The target is a DUF2750 domain-containing protein from Bacilli, possibly just one domain of it.

Target sequence: MEKIHRGNGFAIIEKDGEYKISWALGPYNEPVFYPISKRNMEKAIKSDQDAHEVMIYAETGQWPSGVEEEAEINKAFVQKSPELLLKVPENQELFTKSELDELLPLAKKASGIR

Starting minibinder: SLTRAEEVLEELRRFLERKKREKGFEGDFEDASEEEREELGIELYFAMTPFERRRFIAMARRVLREAGESEDGLPEFMLSVLADVFRRQ

Backbone model:
């Protein structure tokens, strides 16, 4: 078993033509090991972003959501807690001006006290 | 299977408990209403980095898939597990 790549917070290991990606997980920083294909090993070496995608896929069986899907989830959460438009102003970027015109009064009302 | 879904759900819960501590959500939430726990959960979600949020979304989707449940309710499920972090002591 040999470590063939060390990246930011992970390692790639090869033995007998089989590849695994490894990182520390949990409160005791114990290593986890997930099998990955050669194609995914090659992707994980390209960049830290690619490696993070491979880590998510290896762990969950799902590639990370796209920007559009994540934005829709984030919008739904801010609509349930409009005060986050003020507490985390970057969330205003999720909305159009028309949407903000409706939501900001609610955010101001909610921001008094919870 | 239920066992696999339970294992992935427990992993998700441990991930969120760790984020709660790392992001400074400390204290006693015993008296919080469910609405307050949901609001705290959403605050925790937005305290995460983009990578942490993508990982959370993927883990939550995996739980629904393993349980054989519809993924149409993903945001609602995510909110329920976030709120649960502030219900458990």
């Amino acid at each position: 078993m040999e470590k063939i790549h060390r990246g930011n917070g992970f390692a790639i290991i090869e033995k007998d033509g089989e590849y695994k990606i490894s990182w520390a997980l949990g409160p005791y920083n114990e290593p986890v090991f997930y099998p990955i294909s050669k194609r995914n090993m090659e992707k994980a070496i390209k960049s830290d972003q690619d490696a993070h995608e491979v880590m998510i896929y290896a762990e969950t069986g799902q590639w990370p959501s796209g920007v559009e899907e994540e934005a829709e989830i984030n919008k739904a959460f801010v609509q349930k807690s409009p005060e986050l438009l003020l507490k985390v102003p970057e969330n205003q970027e999720l909305f159009t001006k028309s949407e903000l015109d409706e939501l900001l009064p609610l955010a101001k009302k909610a921001s008094g006290i919870r | 299977s239920l066992t696999r879904a339970e294992e992935v759900l427990e992993e998700l819960r441990r991930f969120l408990e760790r984020k709660k501590r790392e992001k400074g959500f400390e204290g006693d939430f015993e008296d919080a209403s469910e609405e307050e726990r949901e609001e705290l959960g959403i605050e925790l979600y937005f305290a995460m980095t983009p990578f942490e949020r993508r990982r959370f979304i993927a883990m939550a989707r995996r739980v629904l898939r393993e349980a054989g449940e519809s993924e149409d309710g993903l945001p609602e499920f995510m909110l329920s597990v976030l709120a649960d972090v502030f219900r458990r002591q």

Nothing here is measured in a lab: every structure and every outcome is a computed prediction.

The first trial changes the binder's E to S at position 38 and Y to F at position 45. E38 only grazes the target's K80, while Y45 lies against the target's F77 and N74 and hydrogen bonds to the latter. With these mutations, the parent (the best design so far) is predicted to remain the better binder. F45 keeps the packing but cannot make the hydrogen bond, a likely cost, though S38 also loses touch with the target.

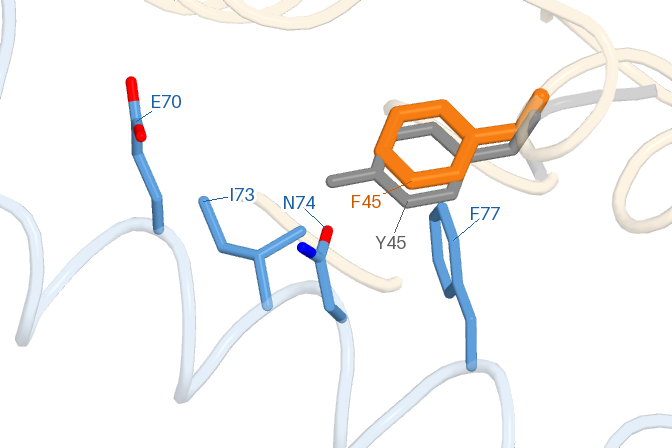
Y to F at binder position 45, with the old side chain gray, the new one orange, and target residues including N74 and F77 blue. These views use one predicted model apiece and draw its polar contacts as dashes; the discussion ignores those that don't recur across predictions.

Trial 2 tries Y to E at position 45, again beside the target's N74 and F77, with R to Y at position 65, which rests on the target's Q62. Think of this pair as a large downgrade to predicted binding. No reliable bound structure emerges, so there are no new contacts to read. Replacing a ring with a charge next to F77 is a plausible cause, but either mutation could contribute.

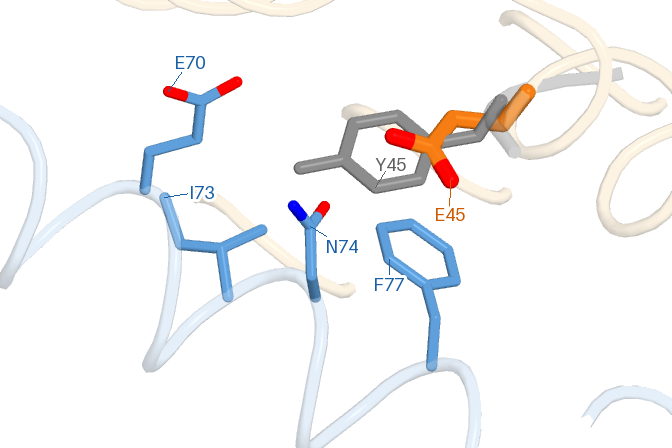
Y to E at binder position 45, near the target's N74 and F77.

Trial 3 makes F to S at position 51 and R to N at position 61. F51 covers the target's H52 and I56, and R61 touches its Q62 and forms a salt bridge with its E69. Introducing these mutations lowers predicted affinity. The binder shifts, N61 hydrogen bonds to E69, and S51 has no lasting contact. Serine is probably too small and polar to replace the ring, though the shift makes blame hard to assign.

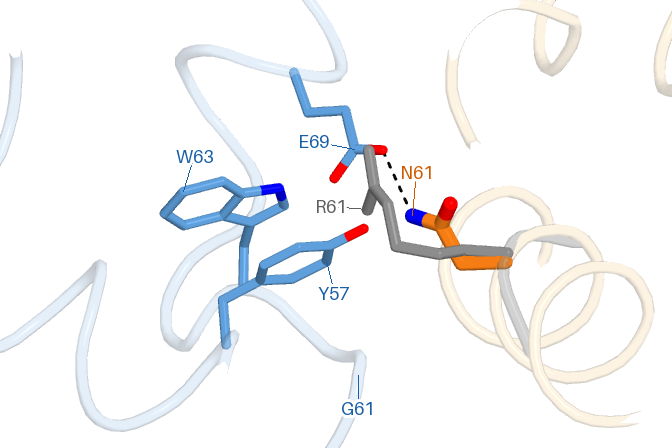
R to N at binder position 61, with the old binder overlaid on the new pose near the target's W63 and E69.

Trial 4 brings R to E at position 13 and F to Y at position 29, neither in regular contact with the target. With both present, the binder's modelled hold stays about the same. The new side chains also stay off the interface, which probably explains why even a charge reversal passes unnoticed.

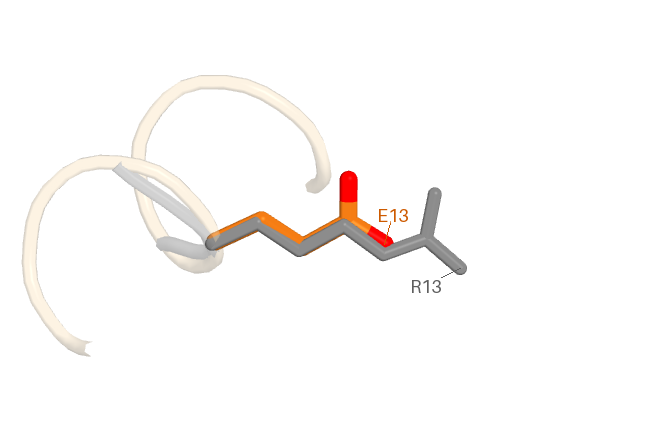
R to E at binder position 13, with the old binder overlaid on the new pose and no target residue close enough to draw.

Trial 5 pairs A to G at position 58 with R to Y at position 62. Both old residues sit against the target's T60, and R62 hydrogen bonds to its backbone. In this binder, the pair reduces predicted binding. Y62 still meets T60 but without the hydrogen bond, and G58 hardly reaches it. Either loss could matter, and glycine also tends to destabilize a helix.

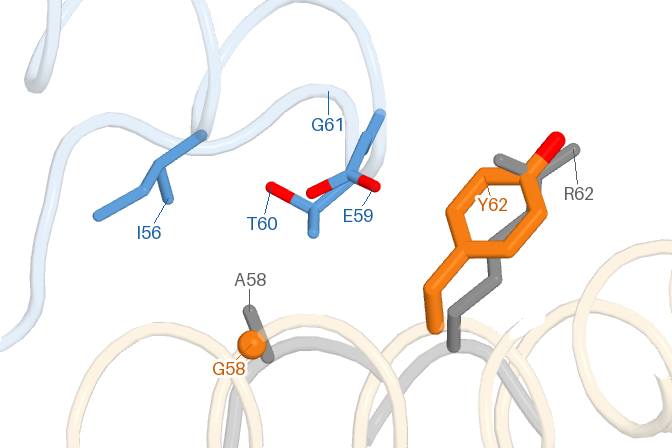
R to Y at binder position 62 and A to G at 58, around the target's T60.

Trial 6 changes F to M at position 46 and M to L at position 78. F46 nestles among the target's N74, F77, V78, L84 and N91, while M78 leans on its I73 and F77. If these go ahead, the parent is expected to be roughly matched. L78 keeps the same partners, but M46 retains only L84. Staying hydrophobic may be enough at both positions.

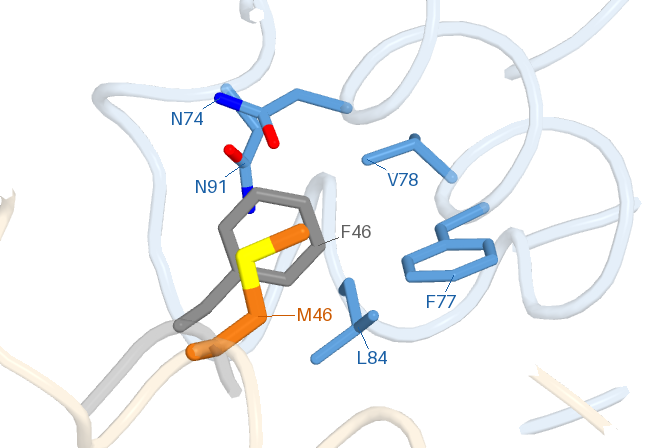
F to M at binder position 46, among the target's F77, V78 and L84.

Trial 7 makes E to K at position 11 and E to R at position 39. E11 has no stable partner, while E39 forms a salt bridge with the target's R114 but sits near its like-charged E83. Count this as a predicted upgrade to binding, with both mutations carried forward. K11 hydrogen bonds to the target's Y34, and R39 forms a salt bridge with E83. The new reach to Y34 or the better charge match could help, but the trial cannot separate them.

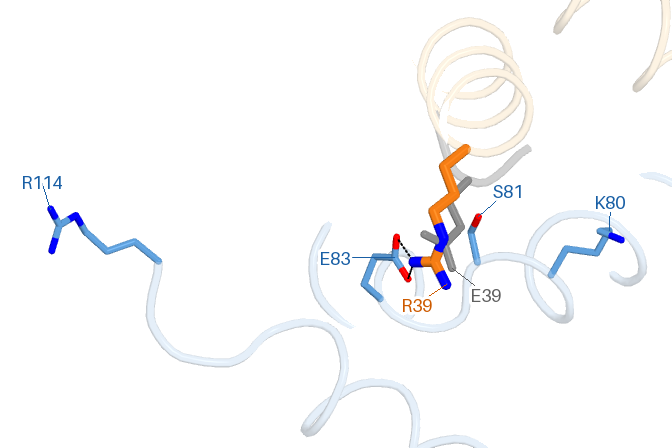
E to R at binder position 39, near the target's E83 and R114.

Trial 8 tries R to Y at position 39, the partner of the target's E83, and L to V at position 79, which touches the target's K80. Introducing them leaves computed affinity about where it is, and the parent stays. Y39 lies along the target's S81, E83 and L84 and hydrogen bonds to its K87, while V79 meets F77 and K80. These contacts may replace the salt bridge, or the bridge may be worth little.

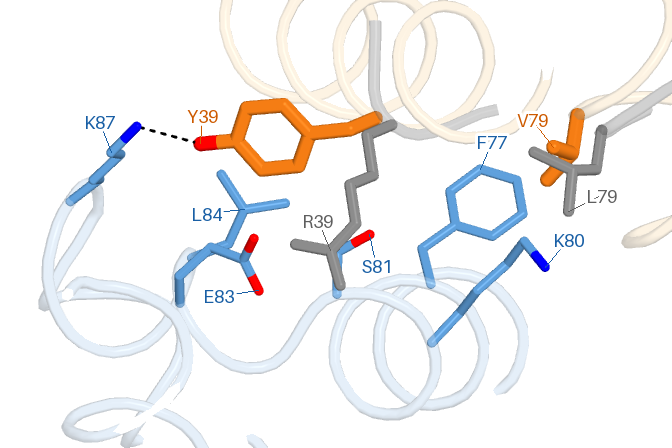
R to Y at binder position 39 and L to V at 79, near the target's K80, E83 and K87.

Trial 9 combines I to A at position 57 with M to R at position 78. Both old residues press on the target's I73, with I57 also touching its E70 and M78 its F77. With these present, the predicted hold loosens greatly. A57 loses I73, and R78 trades its packing for a salt bridge to E70 and a hydrogen bond to the target's N74. The polar gains apparently cannot repay the hydrophobic contact lost around I73 and F77.

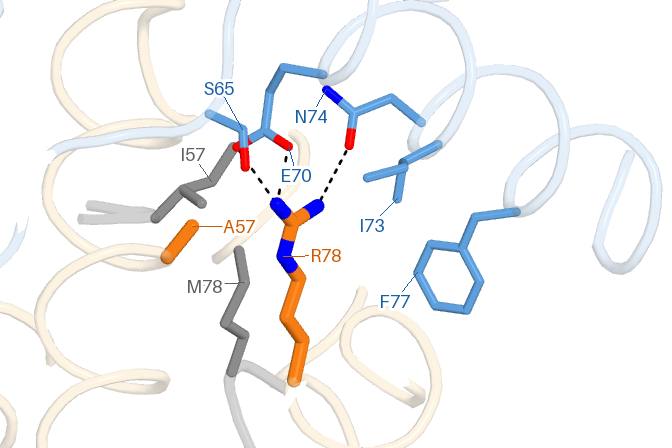
M to R at binder position 78 and I to A at 57, near the target's E70, I73 and F77.

Trial 10 makes F to M at position 51 and R to Y at position 55. F51 contacts the target's H52, M55 and I56, and the binder's R55 touches I56 and pairs with the target's E59. In this binder, the mutations make little difference to predicted binding, so the parent stands. M51 keeps H52, while Y55 hydrogen bonds to E59 and rests on it and T60. A sizable nonpolar residue at 51 and a different partner for E59 seem adequate.

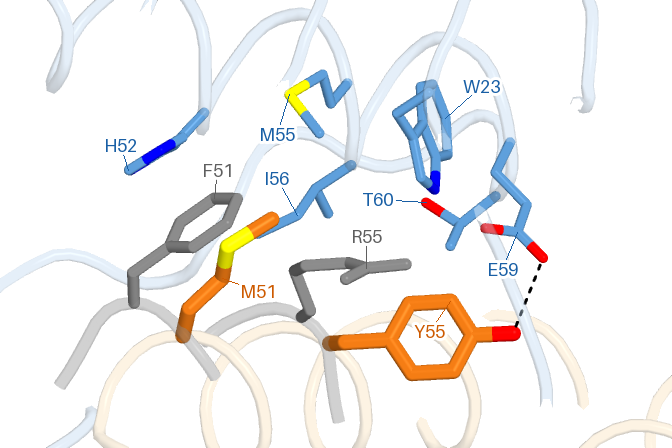
R to Y at binder position 55 and F to M at 51, along the target's H52, I56 and E59.

Trial 11 reverts R to E at position 39, beside the target's E83, and adds L to N at position 82, which touches the target's F77. If both go in, the design is predicted to about equal the parent, which is kept. E39 merely brushes the target's S81, and N82 makes no steady contact. Neither old contact looks essential, which hints that K11 mattered more in trial 7.

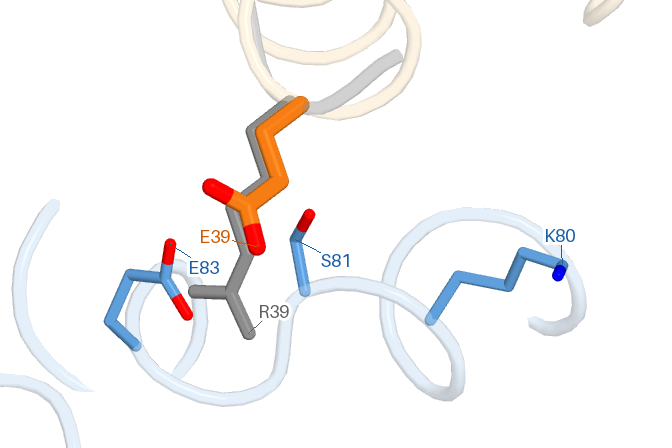
R to E at binder position 39, near the target's S81 and E83.

Trial 12 changes F to H at position 46 and R to H at position 53. F46 occupies the patch around the target's F77, V78 and L84, and R53 forms a salt bridge with its E70. Think of these as a downgrade to modelled binding. H46 keeps only L84, and H53 loses the bridge. Methionine at 46 shed the same contacts without evident harm, so histidine's polarity or the change at 53 is the likelier cause.

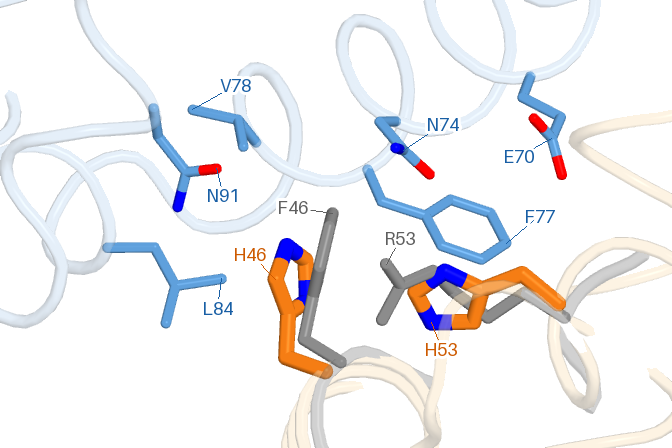
F to H at binder position 46 and R to H at 53, near the target's E70, F77 and L84.

Trial 13 brings E to D at position 17, which skims the target's P27, and A to V at position 58, against the target's T60. Introducing them roughly preserves predicted affinity, and the parent is unchanged. D17 falls out of contact, while V58 adds the target's I56 and P64. There seems to be room for a larger side chain at 58, with no clear reward.

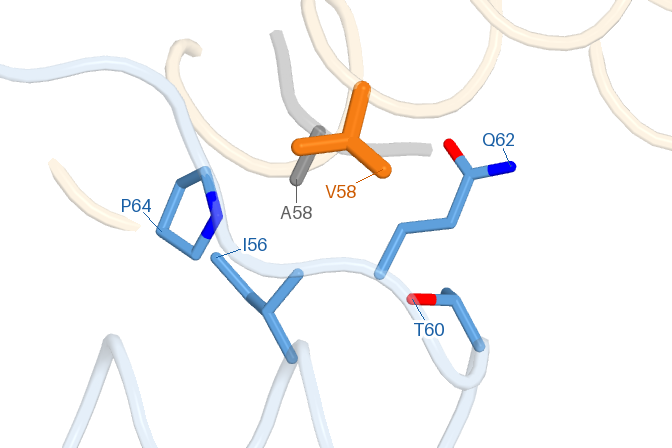
A to V at binder position 58, among the target's I56, T60 and P64.

Trial 14 makes P to K at position 50 and R to Q at position 61. P50 is just within reach of the target's E70, while R61 touches its Q62 and pairs with its E69. With both present, the computed hold tightens, and this design becomes the parent. K50 remains marginal, but Q61 hydrogen bonds to both Q62 and E69. Glutamine's amide may have just the reach to link them, which the shorter asparagine did not do.

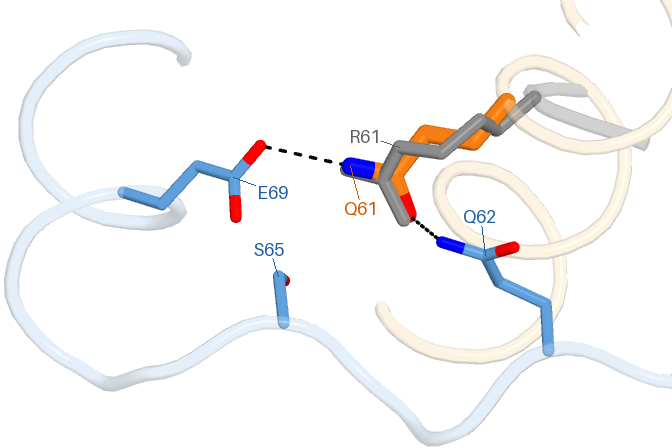
R to Q at binder position 61, near the target's Q62 and E69.

Trial 15 tries R to M at position 54 and R to E at position 65. R54 forms a salt bridge with the target's E53 and lies on its P64, while R65 hydrogen bonds to its Q62 and the backbone of its G61. In this binder, the pair weakens predicted binding. M54 makes only glancing contacts, and E65 keeps Q62 alone. Removing positive charge opposite an acidic stretch of the target probably hurts.

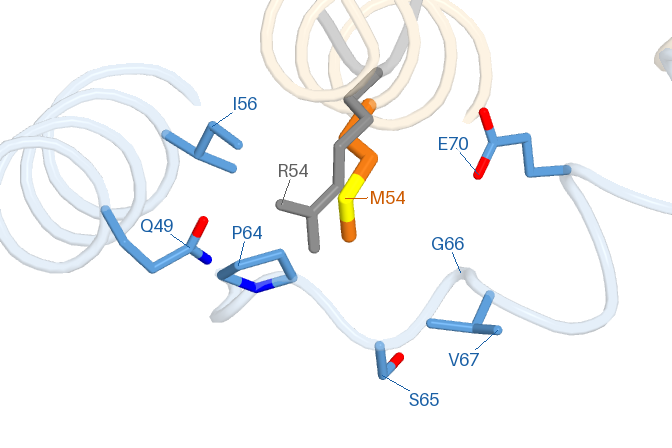
R to M at binder position 54, near the target's I56, P64 and E70.

Trial 16 changes F to H at position 51, against the target's H52, M55 and I56, and Q to L at position 61, the link between the target's Q62 and E69. If these go ahead, the parent is expected to bind better. H51 still touches H52 and I56, but L61 has no lasting partner. Leucine's side chain cannot hydrogen bond, a likely explanation, though a more polar ring at 51 may also cost something.

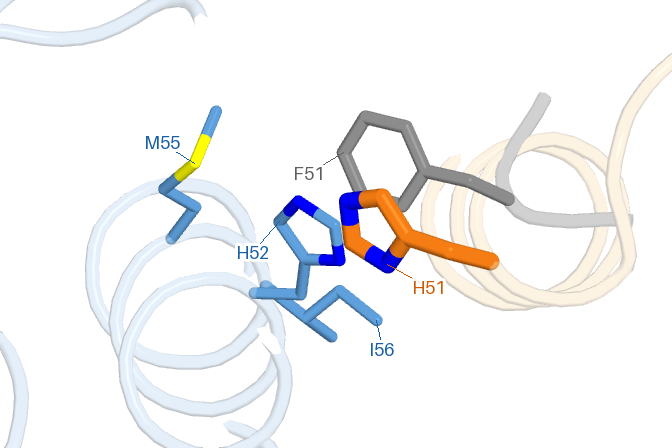
F to H at binder position 51, against the target's H52, M55 and I56.

Trial 17 pairs K to I at position 20 with P to V at position 75. K20 has no regular target contact, and P75 lightly touches the target's I73 and F77. Think of the pair as a predicted upgrade, and both mutations are kept. I20 stays off the interface, while V75 settles onto the target's I73, A76 and F77. Fuller hydrophobic packing is the likely reason, although the binder's K11 and R14 also gain contacts, with the target's L25, Y34 and E30.

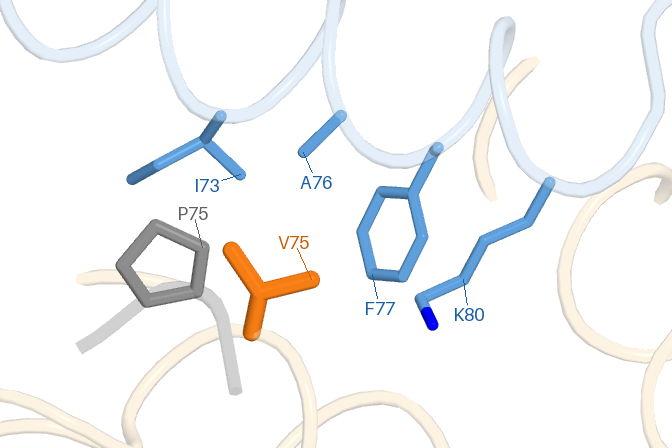
P to V at binder position 75, beside the target's I73, A76 and F77.

Trial 18 reverts K to P at position 50, at the fringe of the target's E70, and makes M to F at position 59, which rests on the target's E59. Introducing these keeps predicted affinity about level, so the parent remains. P50 is as peripheral as the lysine, and F59 adds the target's T60. The easy reversal suggests, without proving, that Q61 drove the gain in trial 14.

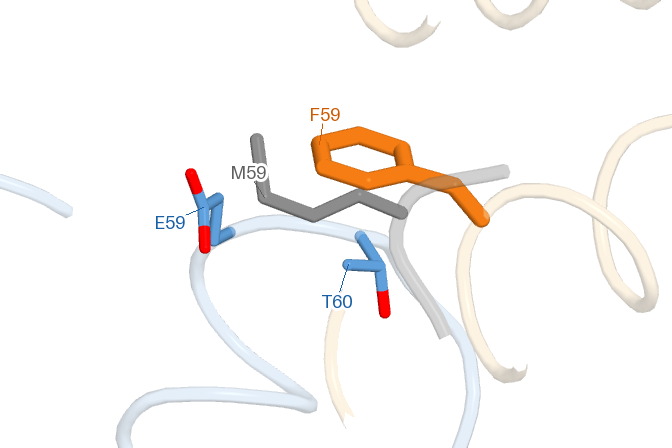
M to F at binder position 59, beside the target's E59 and T60.

The best design comes from trial 17 and carries K11, I20, R39, K50, Q61 and V75. Its interface is modelled with confidence, and it is predicted to bind far better than the start.

Final minibinder: SLTRAEEVLEKLRRFLERKIREKGFEGDFEDASEEERERLGIELYFAMTKFERRRFIAMAQRVLREAGESEDGLVEFMLSVLADVFRRQ

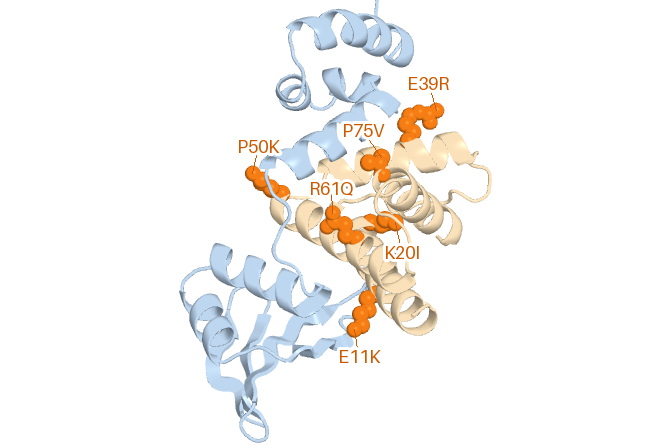
The final complex, with the target pale blue, the binder pale orange, and side chains that differ from the start as orange spheres.

Because the mutations came in pairs, the lessons are inferences. The predictions favor hydrophobic cover for the target's I73 and F77, from binder positions such as 57, 75 and 78. They favor tyrosine at 45, which can both pack and hydrogen bond to the target's N74, and phenylalanine or methionine at 46 and 51.

Around the target's T60, Q62, E69 and E70, they favor polar partners: glutamine at binder position 61 and arginines at 53, 54, 62 and 65. Alanine or valine suits 58. Lysine at 11 may usefully extend the interface toward the target's Y34, while 39 and 50 are forgiving.

The predictions argue against small or polar replacements at 46, 51 and 57, glycine at 58 and leucine at 61. Above all, they disfavor charged side chains at 45 and 78, where the binder meets the target's F77.